# Minibinder variants against a phage protein

The target, a phage protein from bacteria: MYVNANCEKFKHIFDMKRLKSYSDMVDRDIDRLEEIIKKLKNYQMAIYEHAQTVANTEFKSVVTLVRRRDYSTNHVKYHVQLEMRPNVSTDYIENERVYGFYKHEKMFTGRERHLALKYADELAKQYHCEIERKGFYAKKV

The starting binder, a 64-residue minibinder: SREELIEEARRLLESVLRFIDRTYRLAVRRFGLDDEFSRRLYLRSHGWSSLEDAKREVREIAER

The two are predicted to dock like this:
């Protein structure tokens, strides 16, 4: 069976400067690929370990109710989320925020303030949890 | 060889992405997270963007 060796690009290069340039490119690709592979192996180990931690982590529910004003349009919006917060120590967390995940969310316009409040209350009752408010002035510093 | 490294990088990327997908499905069962917003947050917290960048780079090298 014939295999066409001319599929290898370097065999068509008879200019020594161009051949060296091609060789340098191959060397750079090899170096970069080895770096990527090393990072992926480390990443795989780290993610696997963390996934085991998440699987064993206790979570608590909290409803977040955020009022914000878009300064460019002067429109008020309400963002209601049910957040599942990991029940973990924060002693080792310096400048890093510990992220949970969100189970439900809904956005409301400024005119829909009463609907946003009702939705937050319904979620808090359904999941037996508290409501954290932000953007409702000072009361929730 | 260059070609062997490309294939190894592809296999590792596929393995990592499958593992993230599996752990996401376990999180869905435990917490009922099956909406698009929750999925995107989960993937982001597991470095999905960096993995997509690596996948693109390996593809660019392979097509060079």

The site follows a helical stretch of the target, roughly Y22 to A55, and extends to strand residues that include F59 and F101 to E105. Binder helix 1 lies along the helical stretch, its far end and the following loop reach the strands, and helix 3 flanks it. All structures and outcomes here are model predictions rather than experimental results.

## Helix 3 and the turn after helix 1

Trial 1 makes the edit D53E in binder helix 3, where the aspartate has no lasting contact with the target. Compared with the running best, here the starting design, the variant shows essentially no change in predicted affinity. The glutamate finds no steady partner either, so a longer side chain with the same charge probably matters little. D53 stays.

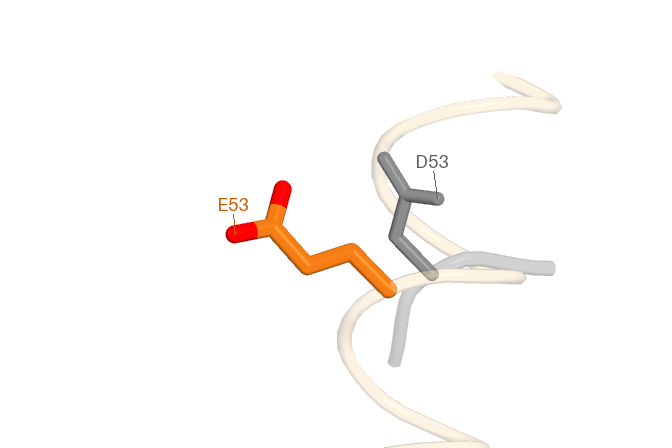
Binder edit D53E, with the old side chain gray and the new one orange; target residues, blue in close-ups, are too distant to appear here. These views use one predicted model apiece and draw its polar contacts as dashes; the text counts only contacts that most of the models share.

Trial 2 is L33A in the binder's loop, whose leucine rests against target F101 and K103. The result is likely a poorer binder than the running best. The variant cannot be placed on the target with confidence. Alanine is presumably too short to cover the aromatic ring and the lysine's hydrocarbon stem, and the leucine is retained.

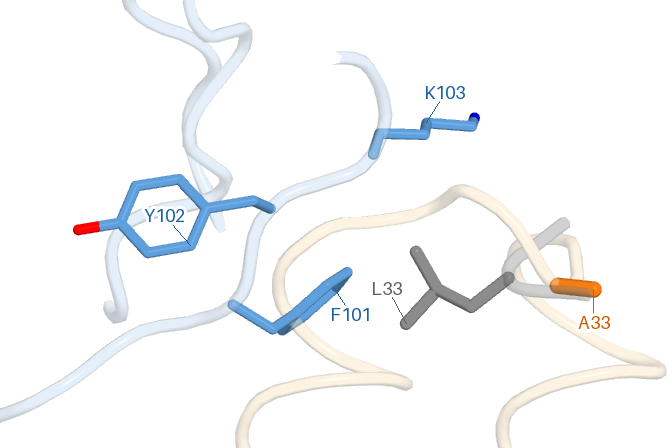
Binder edit L33A, overlaid on the earlier pose beside target F101, Y102 and K103.

Trial 3, F31Y, changes a helix 1 residue that touches target F59 and F101 and forms a backbone hydrogen bond to K103. With this edit, engagement with the target is predicted to be preserved. Tyrosine keeps the hydrogen bond and the F59 contact while exchanging F101 for target M84. That looks like an even trade, and F31 stays.

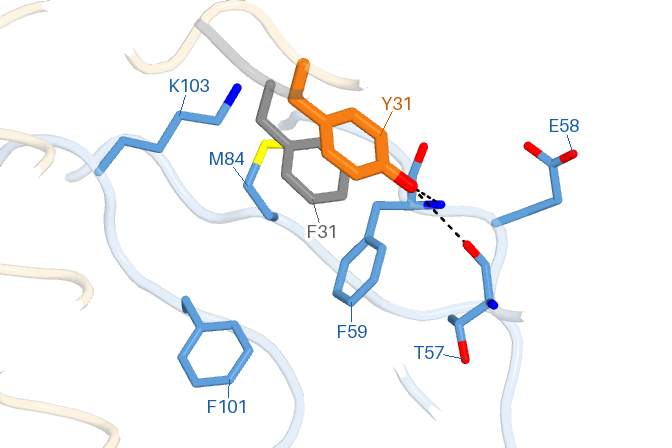
Binder edit F31Y among target F59, M84, F101 and K103.

## The beginning of helix 1

Trial 4 is L5P, at a binder leucine nestled among target I30, L33, E34 and I37. Relative to the running best, the binder carrying it shows a loss of predicted affinity. No reliable binding arrangement emerges. Proline lacks both leucine's reach and a backbone NH, so it may disturb the packing and the helix together. The edit is dropped.

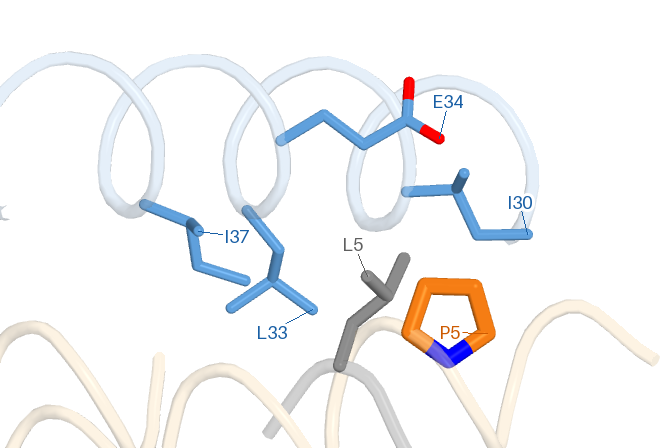
Binder edit L5P, overlaid on the earlier pose with target I30, L33, E34 and I37.

Trial 5, I6R, replaces a binder isoleucine that contacts target L33. This is predicted to be a poorer binder than the running best. Its placement is uncertain, so no contacts can explain the loss. In this background, arginine may fail to earn back the hydrophobic packing that isoleucine supplies. The running best is unchanged.

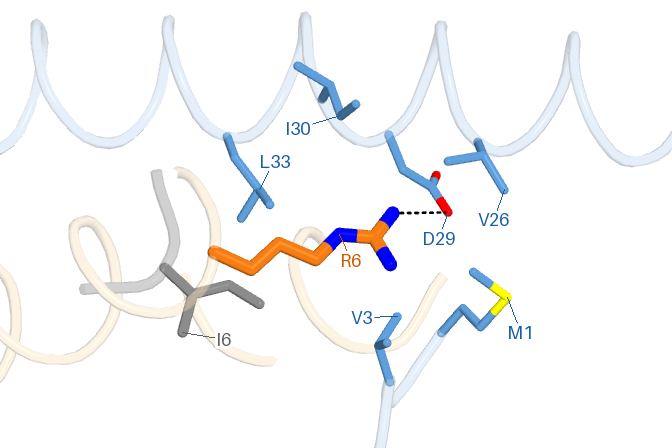
Binder edit I6R near target V26, D29, I30 and L33.

Trial 6 is A9Y, where the binder's alanine sits against target I37. If the binder takes on this edit, its engagement is expected to be impaired. The model gives no dependable position for the variant. A space that suits a methyl group may simply be too tight for a tyrosine ring, and A9 remains.

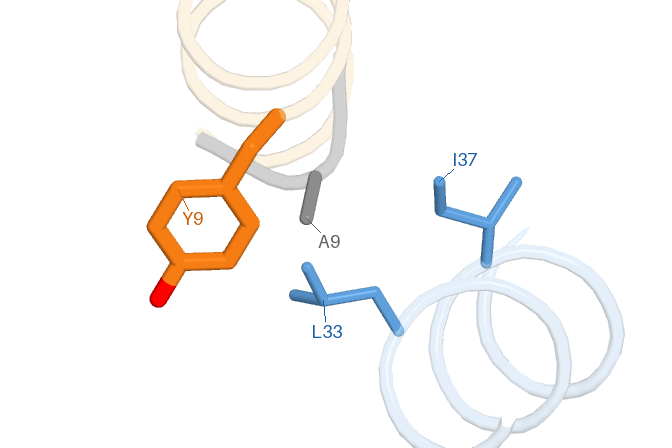
Binder edit A9Y, overlaid on the earlier pose next to target L33 and I37.

## The flanks formed by helices 2 and 3

Trial 7, E57Y, alters a helix 3 glutamate that lies against target R32 and I36 and forms a salt bridge with R32. Against the running best, the variant loses predicted affinity. How it would sit on the target is unclear. Losing the negative charge opposite the arginine is a plausible cause, as is the added bulk. E57 stays.

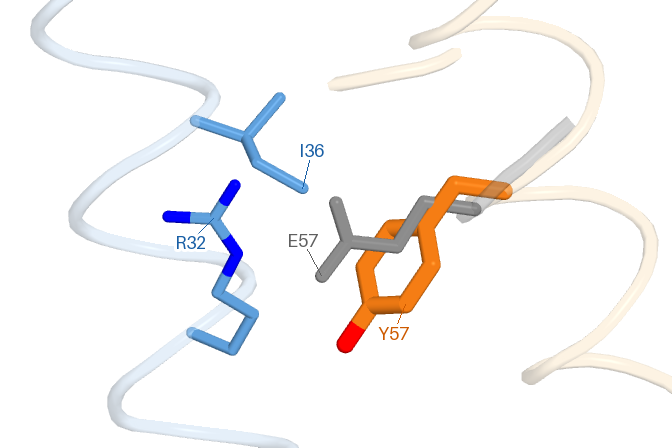
Binder edit E57Y, overlaid on the earlier pose beside target R32 and I36.

Trial 8 is F37E in binder helix 2, where the phenylalanine only grazes target E105. The prediction is a far better binder than the running best, and F37E is carried forward.

The glutamate itself merely brushes target K103, H104 and E105, but the binder shifts position. Binder T23 gains contact with target I47, and binder L26 with target V54 and A55. Meanwhile, binder R2 loses its packing against target D29 and I30, and binder H46 its backbone hydrogen bond to target Y43. The glutamate's own contacts do not explain so large a gain. A charged residue may suit this polar edge better than an aromatic ring and favor a different seating overall.

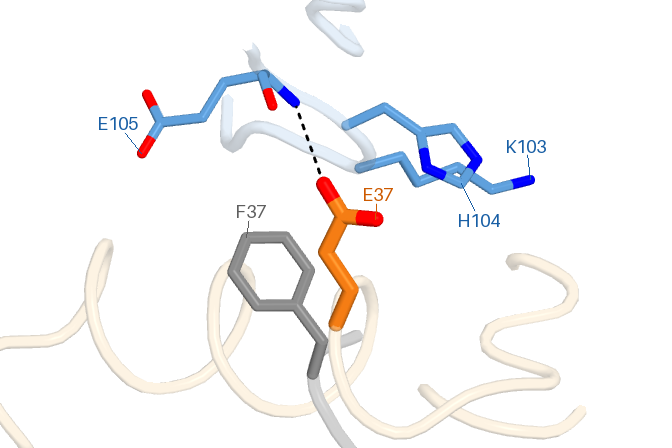
Binder edit F37E near target K103, H104 and E105, with the old binder overlaid on the new pose.

Trial 9, S45Y, changes a helix 2 serine that now touches target F101 and hydrogen bonds to the backbone of Y102. With tyrosine there, modelled engagement is impaired. The binder moves again, the new ring meets target H50, and the contacts that binder T23 and L26 had gained disappear. Binder E57 recovers its salt bridge to target R32, apparently without making up the difference. Serine probably fits because it can offer a hydroxyl at close quarters, and it is retained.

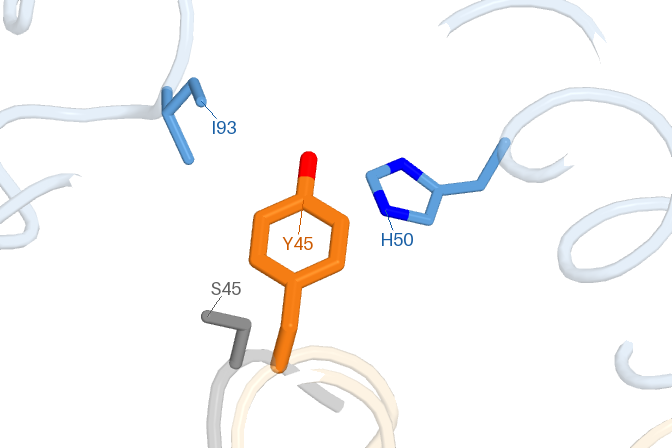
Binder edit S45Y with target H50 and I93, the old binder overlaid on the new pose.

Trial 10 is I61M in helix 3, whose isoleucine leans on target K39 and L40 in the running best. By comparison, the methionine variant shows a loss of computed affinity. It holds no steady target contact at this position, and binder R30 loses its hydrogen bond to the backbone of target A55. The compact, branched isoleucine likely anchors this flank better than a flexible chain does. I61 stays.

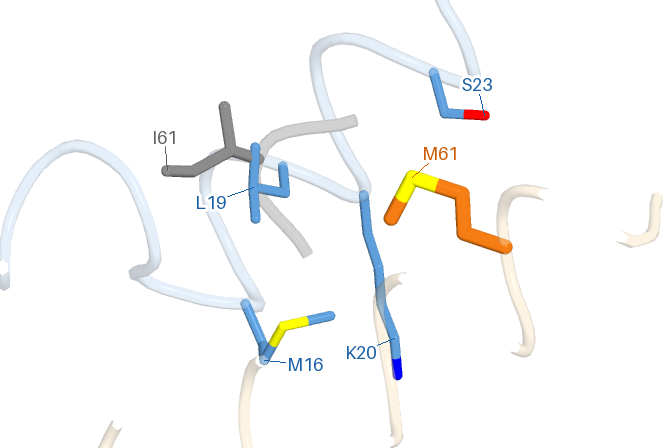
Binder edit I61M with target M16, L19, K20 and S23, the old binder overlaid on the new pose.

Trial 11, R44E, reverses the charge of a helix 2 arginine that forms a salt bridge with target E105. Predicted binding is on par with the running best. The glutamate has no stable partner, and contacts elsewhere reshuffle: binder L51 picks up target Y43, for example, while binder V58 lets go of it. Either the salt bridge contributes little or the rearrangement offsets its loss. R44 remains.

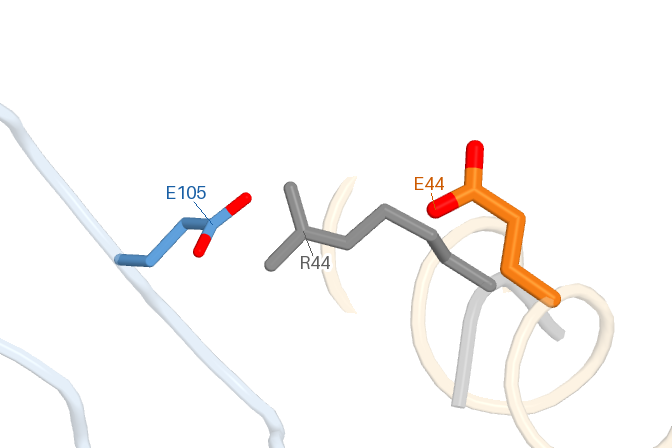
Binder edit R44E opposite target E105.

## Helix 1 along the target's helical face

Trial 12 applies I6R to the binder that carries F37E, in which I6 still touches target L33. With this edit, engagement is predicted to be enhanced, and I6R joins the running best.

Arginine keeps the L33 contact and adds a salt bridge to target D29, while binder R2 gains packing against target V26, D29 and I30. Its hydrocarbon stem and charged tip suit a spot where a hydrophobic residue neighbors an acidic one. The same edit fares worse in trial 5, and the backgrounds differ only by F37E, so the altered seating probably lets the arginine be useful.

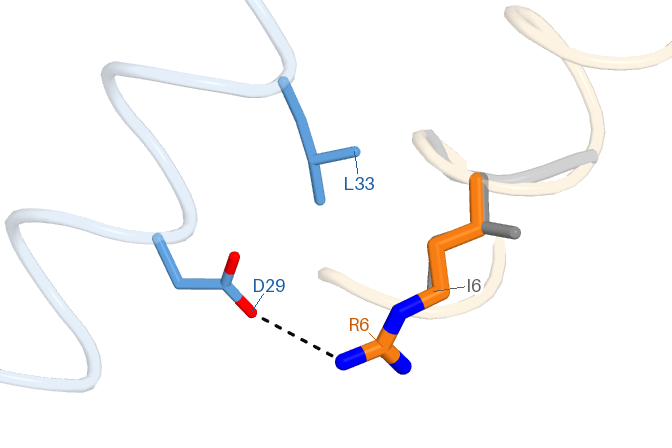
Binder edit I6R beside target D29 and L33.

Trial 13 is L12W, at a binder leucine that contacts target I37, L40 and K41. Compared with the running best, the variant shows no appreciable change in predicted affinity. Tryptophan keeps L40 and K41 but trades I37 for target Q44, and binder F19 gains contact with target Y48. There seems to be room for the larger ring without any net reward, so L12 stays.

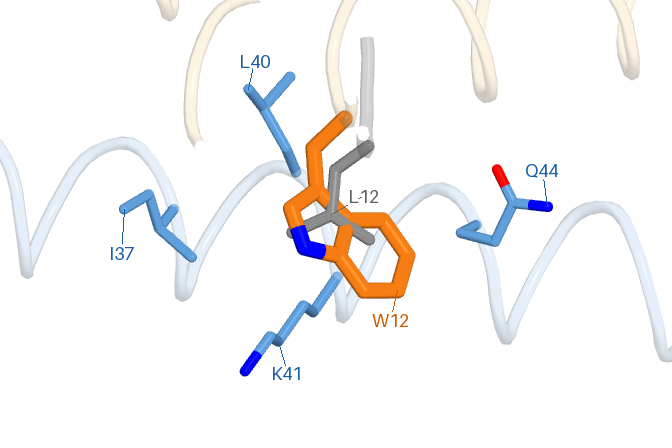
Binder edit L12W among target I37, L40, K41 and Q44.

Trial 14, V16I, enlarges a binder valine that lies against target Y43 and Q44. The model rates this a better binder than the running best, and the edit is kept. Isoleucine holds those neighbors and also reaches target L40. Farther along, binder F19 gains target Y48 and A51, and binder R30 gains target F59, although binder L13, I20 and T23 lose contacts. The extra carbon plausibly fills a gap while preserving valine's branching next to the backbone.

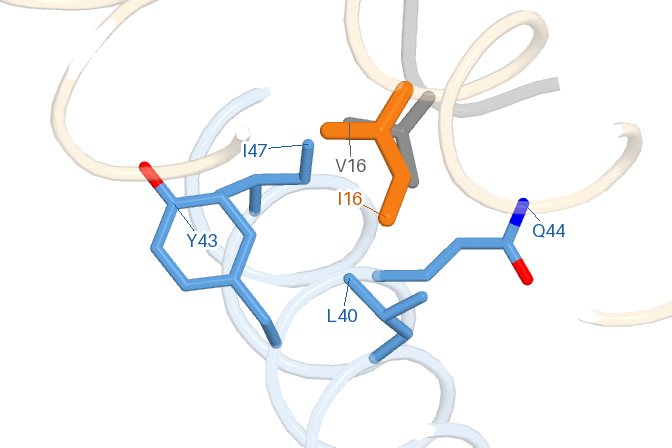
Binder edit V16I with target L40, Y43, Q44 and I47.

Trial 15 is I16L, replacing that isoleucine against target L40, Y43 and Q44 with its isomer. If the binder takes on this edit, its engagement is expected to suffer. Leucine touches the same residues, so the local contacts do not explain the result. Elsewhere, binder R30 loses target F59 while binder T23 and L26 regain contacts. Side-chain shape may be influencing how the whole helix settles, and I16 is retained.

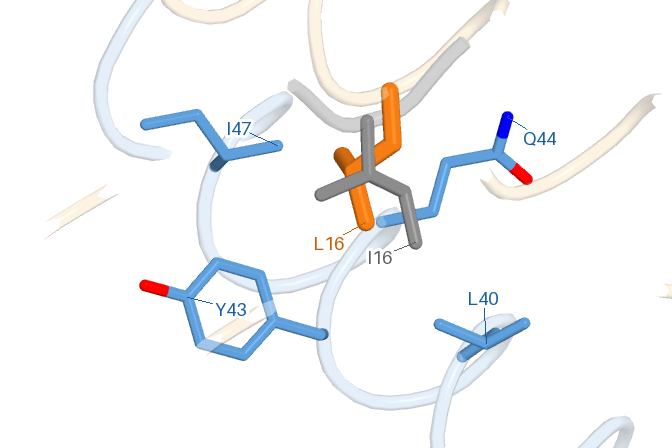
Binder edit I16L with target L40, Y43, Q44 and I47.

## Helix 2 beside the target strand

Trial 16, R44P, puts proline in place of the helix 2 arginine paired with target E105. Relative to the running best, this binder shows a large loss of predicted affinity, and the edit is dropped. No trustworthy placement is found. Since R44E gives up the same salt bridge at no evident cost in trial 11, the likelier cause is that proline distorts helix 2.

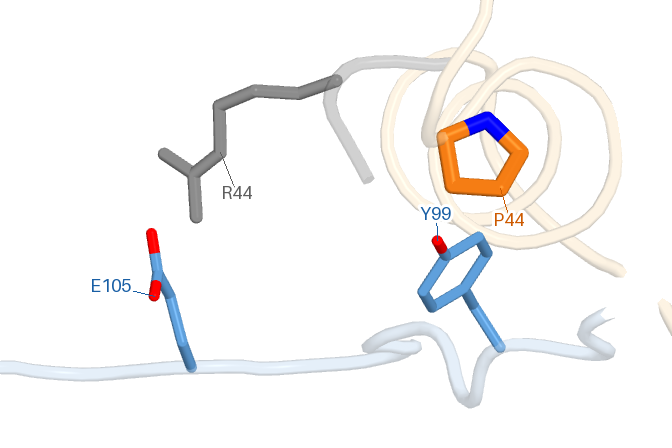
Binder edit R44P, overlaid on the earlier pose near target Y99 and E105.

## The interface as a whole

The best design overall carries I6R, V16I and F37E. It is predicted to bind far better than the start, and its interface is modelled with confidence.

Its sequence: SREELREEARRLLESILRFIDRTYRLAVRRFGLDDEESRRLYLRSHGWSSLEDAKREVREIAER

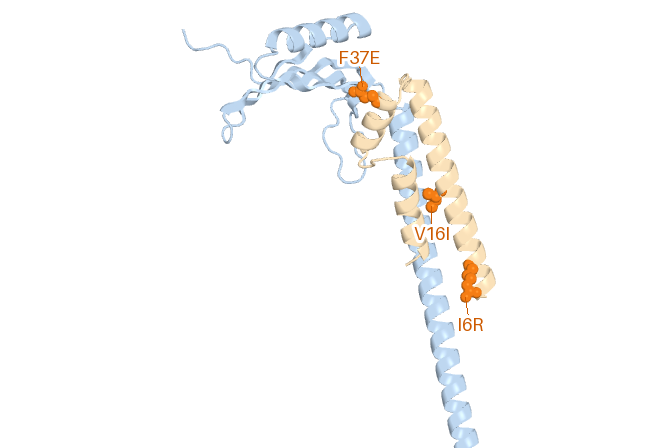
The final complex, with the target pale blue, the binder pale orange and the side chains that differ from the start as orange spheres.

The predictions favor an intact helix 1 with a hydrophobic face running from target I30 to A51. Binder L5, L12, I16 and F19 supply that face, with isoleucine preferred over valine or leucine at 16 and tryptophan tolerated at 12. Polar contacts line it: binder R2 pairs with target D29, binder E8 with target K41, and binder S15 with target Q44, though none of these is tested by an edit. Arginine at binder position 6 is favored only alongside E37, and its salt bridge is absent from the final model, where it still touches target L33.

Toward the target's strands, the favored binder has an aromatic residue at 31, leucine over alanine at 33, glutamate over phenylalanine at 37, and a small hydrogen-bonding serine at 45. Position 44 accepts either charge. On helix 3, isoleucine at 61 covers target K39, L40 and Y43.

The predictions argue against proline at binder positions 5 and 44, tyrosine at 9, 45 and 57, and methionine at 61. The results at 5, 9, 31, 33 and 57 come from before the binder shifts position, and position 6 shows that such a preference can reverse once the seating changes.